# Antibody variants against the ParE protein

The target is plasmid stabilization system protein ParE from Alphaproteobacteria.

Target sequence: MRVAFSTEARRDLRYIAVFISADSLGAAFKLVGELETACLGLADHPQRYELVPGFEHLAYRRRPLGNYAIIYAVSDTILIVRVLHSAMDLSTALGD

Starting antibody Fv, numbered sequentially along each chain: VH: QVQLVQSGAEVKKPGASVKVSCKAFGYTFTDYAIHWVRQAPGQGLEWVGWIVPLFDFANYAQKFQGRVTMTRDTSISTAYMELSRLRSDDTAVYYCARGSDSPGALSIWGQGTMVTVSS VL: DIQMTQSPSSVSASVGDRVTIACRASESIRNGLNWYQQRPGKAPQLLIYAASNLESGVPSRFSGSGSGTDFTLTINSLQPEDFATYYCQQRYFGPATFGGGTKLEIK

Co-folded model of the target and the binder:
Amino acid sequence: MRVAFSTEARRDLRYIAVFISADSLGAAFKLVGELETACLGLADHPQRYELVPGFEHLAYRRRPLGNYAIIYAVSDTILIVRVLHSAMDLSTALGD
Amino acid sequence: QVQLVQSGAEVKKPGASVKVSCKAFGYTFTDYAIHWVRQAPGQGLEWVGWIVPLFDFANYAQKFQGRVTMTRDTSISTAYMELSRLRSDDTAVYYCARGSDSPGALSIWGQGTMVTVSS
Amino acid sequence: DIQMTQSPSSVSASVGDRVTIACRASESIRNGLNWYQQRPGKAPQLLIYAASNLESGVPSRFSGSGSGTDFTLTINSLQPEDFATYYCQQRYFGPATFGGGTKLEIK
């Protein structure tokens, strides 16, 4: 099963890289690499994570990783919708 | 010996600008961000912003947007903070501090630069 | 922005005492809390990162605990060189923010 990234998810990953670069570039590359690996790993058993409350009509699911959450949808492909910090309000970030 | 060495004290009049330098030693300058933190006399620490030297990319606290510019010269491992339209409440010690592999932690600090704004 | 509230604002203690300083975040920062020591006339120094990890070279009498919103810094067997101001700080989310500081005075 293929994994695709939305434009917004790619922007989210760039923002995370910038935010963590204020620690170090090594930390930024490590975290973004872990997030990308986790996104691609959703090709295996993609429905194992819970649906996002309030967004079930879009079939959004949430995979947590560290201080971040991968928001994705499963159809013919796996679409990575967003990669959000755990402190973010999902209804605001997802545009309910 | 990892260290950050800052430029000397400055005395400025209101409305002027100041540019403080921060030279890095003992590590690869482009591997870590440089943060700027200020401390008014008798007060606590206030974050001003950071710069990522590899990308020449900076982010500023909202309070300083439009008055602060952070730059760097990678050929001499030096970061700069310029604060414009100075006012008396900008009187403070300005520190540069280096990021670290530990989340959000500022592991190495410069000695500080006193900036005094008085008429 | 995430506000950091420190208490007490100052404390007096004797050499050998155990001192505890509190820091509270306005929202959960998980373990994203750092502690700094600033001796008079000196730059701050990192003591503890990620709530409980001692920075290299920091004496073992310092310890940190807490997660979420409530954090403590503990100094066991207070020494004369521990006279300083202590700051908590976060960069878990949004702009970096510091607590207001706690001044530790040695009797």

Every structure here, and every verdict on whether binding rises, falls or holds, is computed rather than measured.

1. What happens with phenylalanine in place of heavy-chain Tyr32, serine in place of heavy-chain Phe57 and glutamine in place of light-chain Tyr92? In the starting design, the first parent, Tyr32 rests on target Ser24 and Phe57 on target Val18, while Tyr92 lies against target Asn67 and His85 and hydrogen-bonds to the latter through its backbone. Computed binding goes down sharply, and no reliable pose emerges. Lost aromatic packing is a plausible cause, though no single swap can be blamed.

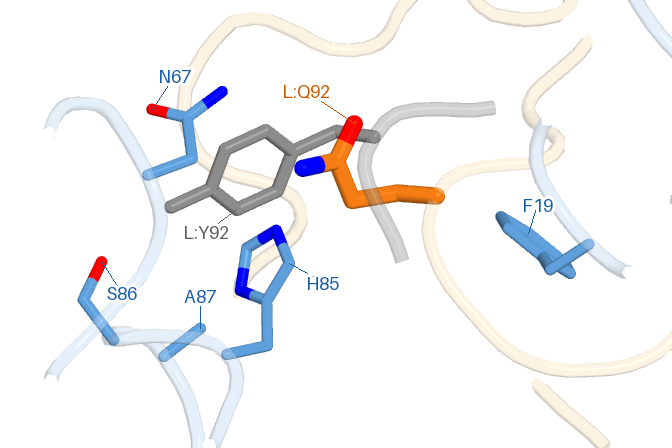
Glutamine (orange) in place of light-chain Tyr92 (gray), with target Phe19, Asn67, His85, Ser86 and Ala87 in blue. In every panel, a dashed line is a polar contact in that particular model; the text follows the consensus of the predictions, so the two can differ.

2. Heavy-chain Gly104 hydrogen-bonds through its backbone to target Asp23, so what does tyrosine in its place do? Computed binding falls a long way, and the antibody cannot be placed with confidence. The loop probably passes too close to the target here to accommodate a ring, or needs a backbone shape that favors glycine.

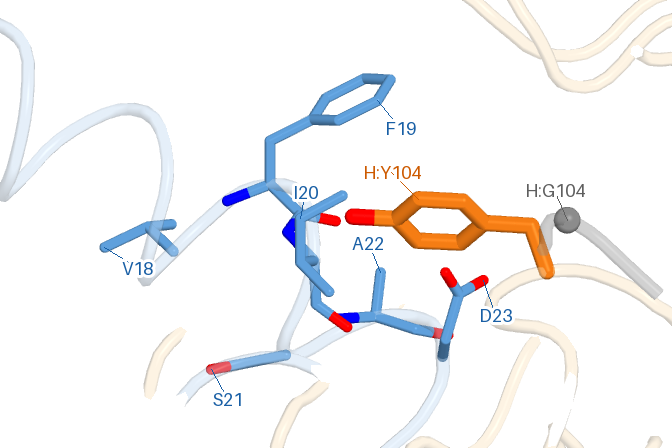
Tyrosine in place of heavy-chain Gly104, overlaid on the parent's pose beside target Val18 through Asp23.

3. What about valine in place of Ser102, histidine in place of Pro103 and asparagine in place of Gly104, all in the heavy chain? The serine and proline only graze target Asp23, the glycine's hydrogen-bond partner. Computed binding goes far down, leaving the new contacts uncertain. Proline and glycine strongly influence how a loop turns, so replacing both may reshape it.

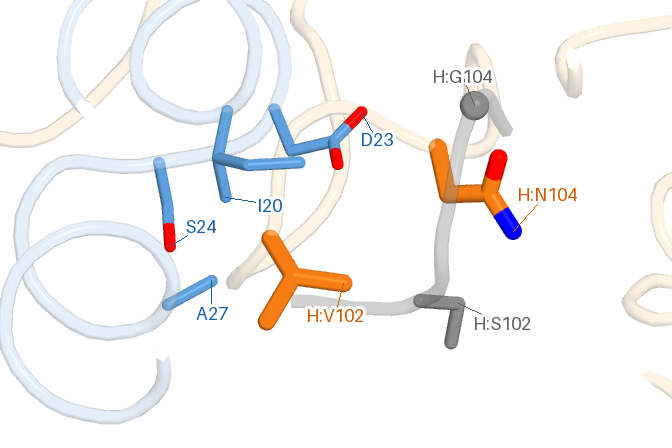
Asparagine in place of heavy-chain Gly104 and valine in place of Ser102, overlaid on the parent's pose near target Asp23 and Ser24.

4. How does a variant fare with threonine in place of heavy-chain Leu54 and tyrosines in place of light-chain Arg91 and Gly94? Leu54 touches target Leu25, and Gly94 brushes target Phe19. Arg91 lies against target Phe19 and Ala22, hydrogen-bonds to the Phe19 backbone and forms a salt bridge with target Asp23. Computed binding drops steeply, with no dependable pose. Neutral tyrosine cannot keep the salt bridge, which may account for part of the loss.

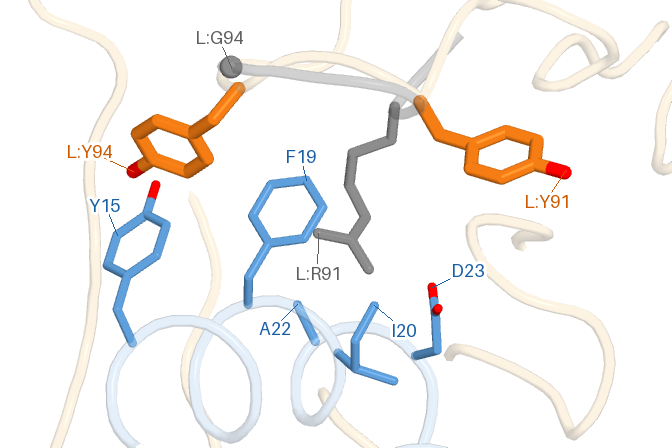
Tyrosines in place of light-chain Arg91 and Gly94, overlaid on the parent's pose near target Phe19, Ala22 and Asp23.

5. What follows from proline in place of heavy-chain Asp31, alanine in place of heavy-chain Val52 and serine in place of light-chain Tyr92? Asp31 shares a backbone hydrogen bond with target Leu25, Val52 touches target Ser21, and Tyr92 covers target Asn67 and His85. Computed binding goes down heavily, and the arrangement of the complex is unclear. The smaller side chains likely give up packing, while proline may distort its loop.

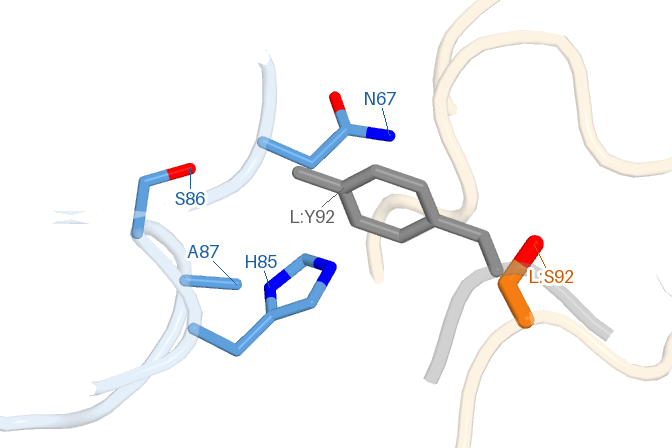
Serine in place of light-chain Tyr92, with target Asn67, His85, Ser86 and Ala87.

6. Which way does the prediction move with leucine in place of heavy-chain Phe55, phenylalanine in place of light-chain Tyr92 and glycine in place of light-chain Phe93? Phe55 hardly reaches target Leu25, Tyr92 meets target Asn67 and His85, and Phe93 sits against target His85, Ala87 and Met88. Computed binding ends far lower, without a trustworthy pose. Removing the Phe93 ring is a reasonable suspect, but that swap is not tested alone.

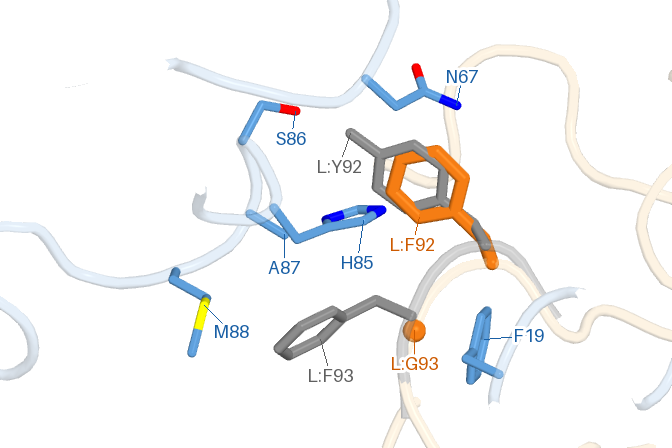
Phenylalanine in place of light-chain Tyr92 and glycine in place of Phe93, with target Asn67, His85, Ala87 and Met88.

7. What is the effect of glycines in place of heavy-chain Asp101 and light-chain Arg30, with lysine in place of light-chain Arg91? Asp101 hydrogen-bonds to target Ser24, Arg30 bonds to target Asn67 and the Gly66 backbone, and Arg91 engages target Phe19, Ala22 and Asp23. Computed binding goes down by a wide margin, and the contacts cannot be read reliably. Lysine keeps the positive charge, so the side chains lost to glycine seem the likelier cause.

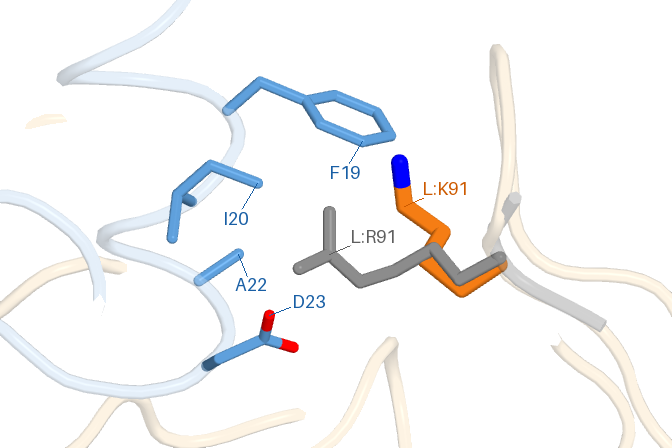
Lysine in place of light-chain Arg91, overlaid on the parent's pose near target Phe19, Ile20, Ala22 and Asp23.

8. What if the only swap is histidine in place of light-chain Arg30, the hydrogen-bond partner of target Gly66 and Asn67? Computed binding falls sharply, and no convincing complex forms. Histidine is shorter and mostly uncharged, so it probably cannot reproduce the bonds made by arginine's tip.

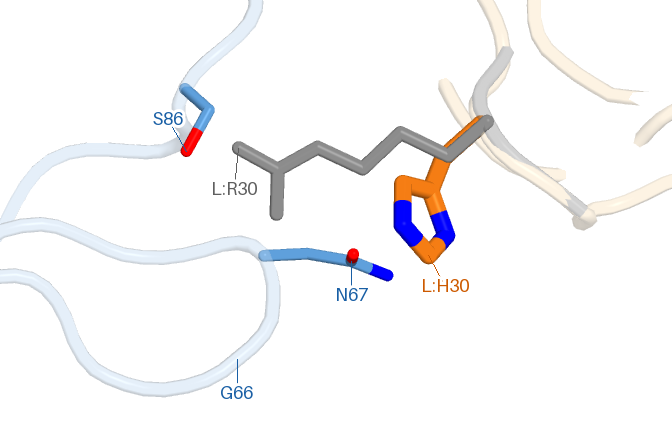
Histidine in place of light-chain Arg30, overlaid on the parent's pose near target Gly66, Asn67 and Ser86.

9. How does leucine do in place of heavy-chain Tyr32, which rests on target Ser24? It sends computed binding far down and leaves the pose in doubt. Hydrophobic bulk alone appears insufficient here, and the flat ring, its hydroxyl or both may matter. The starting design remains the parent.

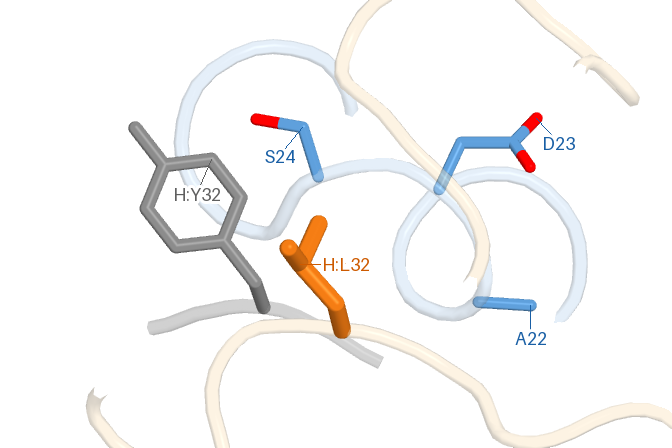
Leucine in place of heavy-chain Tyr32, with target Ala22, Asp23 and Ser24.

10. What comes of tryptophan in place of heavy-chain His35, leucine in place of heavy-chain Phe55 and glutamine in place of light-chain Gly32? His35 hydrogen-bonds to the backbone of target Ala22, Phe55 skims target Leu25, and Gly32 has no lasting contact. Computed binding goes up, and this variant becomes the parent. Trp35 keeps the hydrogen bond and also presses against Ala22, Gln32 bonds to target Asn67, and Leu55 makes no consistent contact. The larger ring and the new polar contact could each help, but their shares cannot be separated.

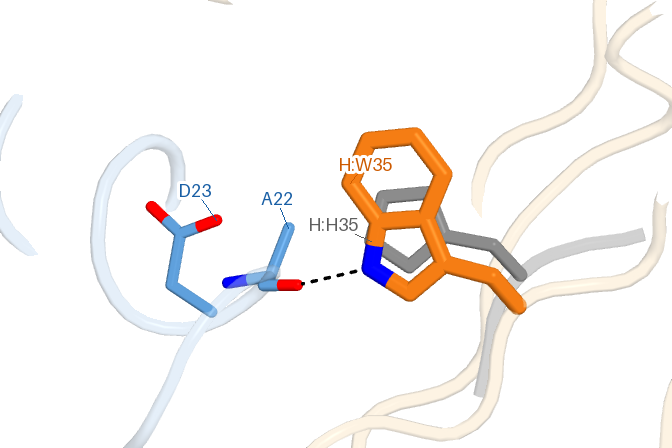
Tryptophan in place of heavy-chain His35, with target Ala22 and Asp23.

11. What does lysine in place of light-chain Arg91 do by itself? In this parent the arginine touches target Phe19 and Asp23, bonding to the backbone of the first and forming a salt bridge with the second. Computed binding rises, and the swap is carried forward. Lysine preserves these contacts. Elsewhere, heavy-chain Trp50 gains packing with target Val18, heavy-chain Ser100 a backbone bond with target Asp23, and light-chain Arg30 packing with target Asn67, while heavy-chain Trp35 loses its Ala22 packing and light-chain Gln32 its Asn67 bond. The slimmer side chain may let the interface settle differently. This also suggests that the glycines caused the drop in variant 7.

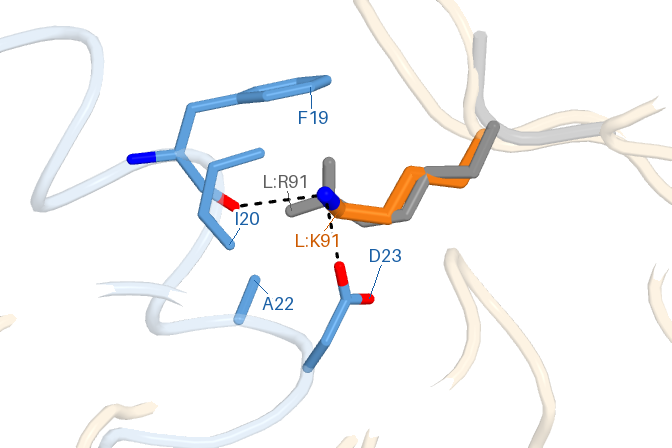
Lysine in place of light-chain Arg91, with target Phe19, Ile20, Ala22 and Asp23.

12. Where do histidine in place of heavy-chain Trp35, serine in place of heavy-chain Val52 and isoleucine in place of light-chain Gln32 lead? Trp35 bonds to the backbone of target Ala22, Val52 meets target Ser21, and Gln32 now only brushes target Asn67. Computed binding goes down steeply, with no credible pose. Shrinking both heavy-chain residues may loosen the fit against the target helix, and isoleucine cannot offer glutamine's hydrogen bonding.

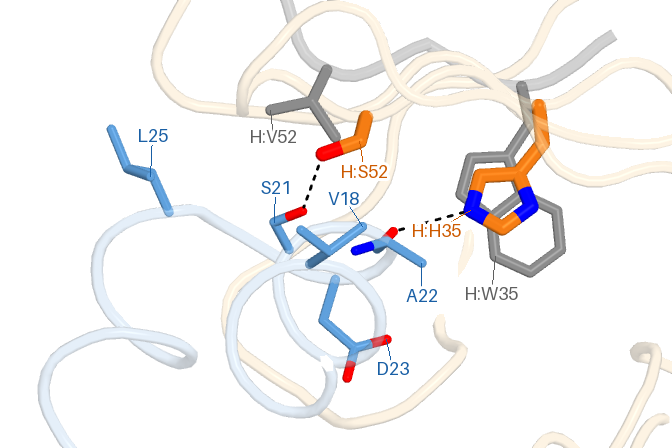
Serine in place of heavy-chain Val52 and histidine in place of Trp35, with target Val18, Ser21 and Ala22.

13. Heavy-chain Ala33 sits against target Ala22, so what happens with glycine in its place? Computed binding goes up, making this variant the parent. Gly33 forms a backbone-to-backbone hydrogen bond with target Asp23, and heavy-chain Trp50 gains contact with target Phe19. Removing the methyl group probably lets the main chains approach more closely.

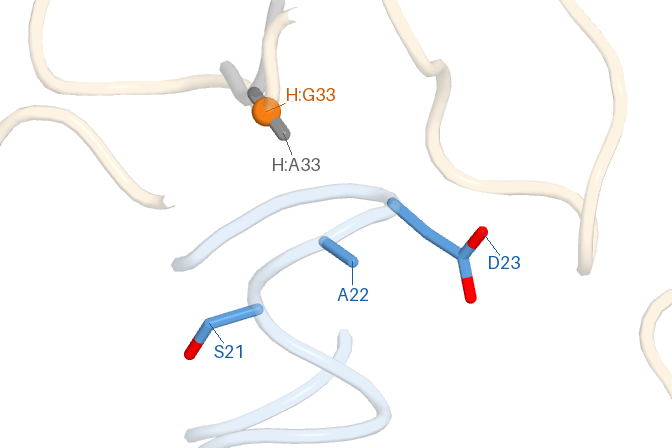
Glycine in place of heavy-chain Ala33, with target Ser21, Ala22 and Asp23.

14. How about serine in place of heavy-chain Trp35, isoleucine in place of heavy-chain Val52 and glutamine in place of light-chain Gly94? Trp35 bonds to the target's Ala22 backbone, Val52 touches target Ser21, and Gly94 grazes target Phe19. Computed binding drops far below the parent's. Ile52 spreads over target Val18, Ser21 and Ala22, Gln94 leans on Phe19, and light-chain Tyr92 reaches target Ala87. However, Ser35 makes no stable contact, and light-chain Lys91 loses its bond to the Phe19 backbone. Heavy-chain Trp50 also loses its packing with target Val18, as does light-chain Arg30 with target Asn67. The added packing apparently cannot make up for these losses.

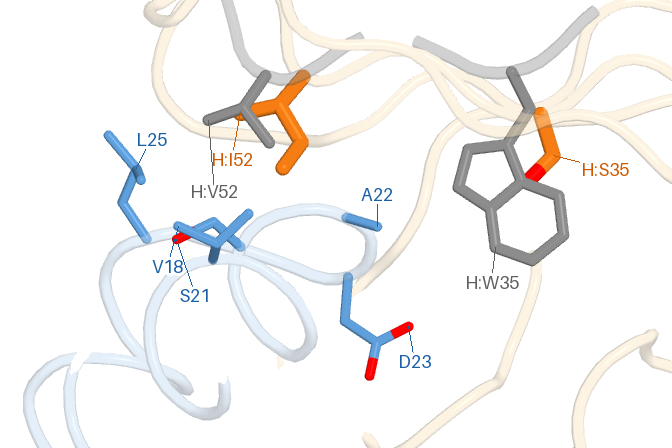
Isoleucine in place of heavy-chain Val52 and serine in place of Trp35, with target Val18, Ser21 and Ala22.

15. What results from leucine in place of heavy-chain Asp31, whose backbone hydrogen-bonds to that of target Leu25? Computed binding stays about level, and the parent is kept. Leu31 makes the same bond, likely because a main-chain contact asks little of the side chain. The proline in variant 5 is a different case, since it constrains the backbone and comes with other swaps.

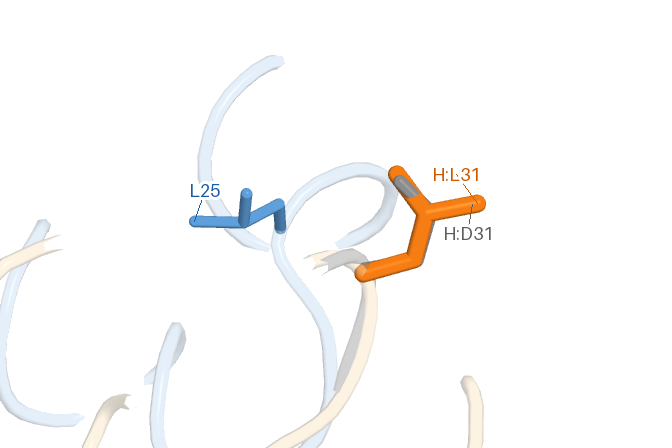
Leucine in place of heavy-chain Asp31, with target Leu25.

The best design overall is variant 13, whose computed binding is far above the starting design's. It carries heavy-chain Gly33, Trp35 and Leu55 with light-chain Gln32 and Lys91, and its interface is predicted with confidence.

Final sequence: VH: QVQLVQSGAEVKKPGASVKVSCKAFGYTFTDYGIWWVRQAPGQGLEWVGWIVPLLDFANYAQKFQGRVTMTRDTSISTAYMELSRLRSDDTAVYYCARGSDSPGALSIWGQGTMVTVSS VL: DIQMTQSPSSVSASVGDRVTIACRASESIRNQLNWYQQRPGKAPQLLIYAASNLESGVPSRFSGSGSGTDFTLTINSLQPEDFATYYCQQKYFGPATFGGGTKLEIK

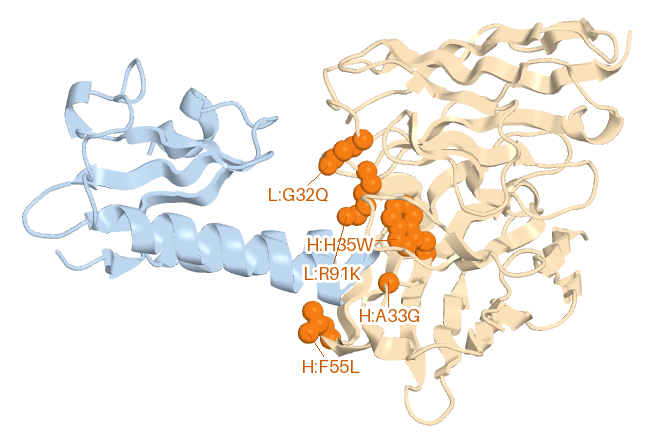
The whole final complex, with the target pale blue, the antibody pale orange and the side chains that differ from the start as orange spheres.

The predictions favor a heavy chain that fits closely around target Val18 through Leu25, where a helix ends and the chain turns. Glycines at heavy-chain positions 33 and 104, along with Ser100, offer backbone hydrogen bonds to target Asp23. Heavy-chain Trp35 bonds to the target's Ala22 backbone and Asp101 to target Ser24, while heavy-chain Tyr32, Trp50, Val52, Leu54 and Phe57 supply aromatic and hydrophobic packing. Heavy-chain position 31 accepts either aspartate or leucine.

In the light chain, they favor a positive charge at position 91 facing target Asp23, with lysine ahead of arginine, and the long reach of Arg30 toward target Gly66 and Asn67. Light-chain Gln32 also bonds to Asn67 in the final model, and the rings of light-chain Tyr92 and Phe93 cover the patch around target His85.

The clearest swaps to avoid are tyrosine at heavy-chain 104, leucine at heavy-chain 32 and histidine at light-chain 30, each of which sharply lowers computed binding alone. Shrinking heavy-chain Trp35 or the light-chain rings also looks unfavorable, though that evidence comes only from combined swaps.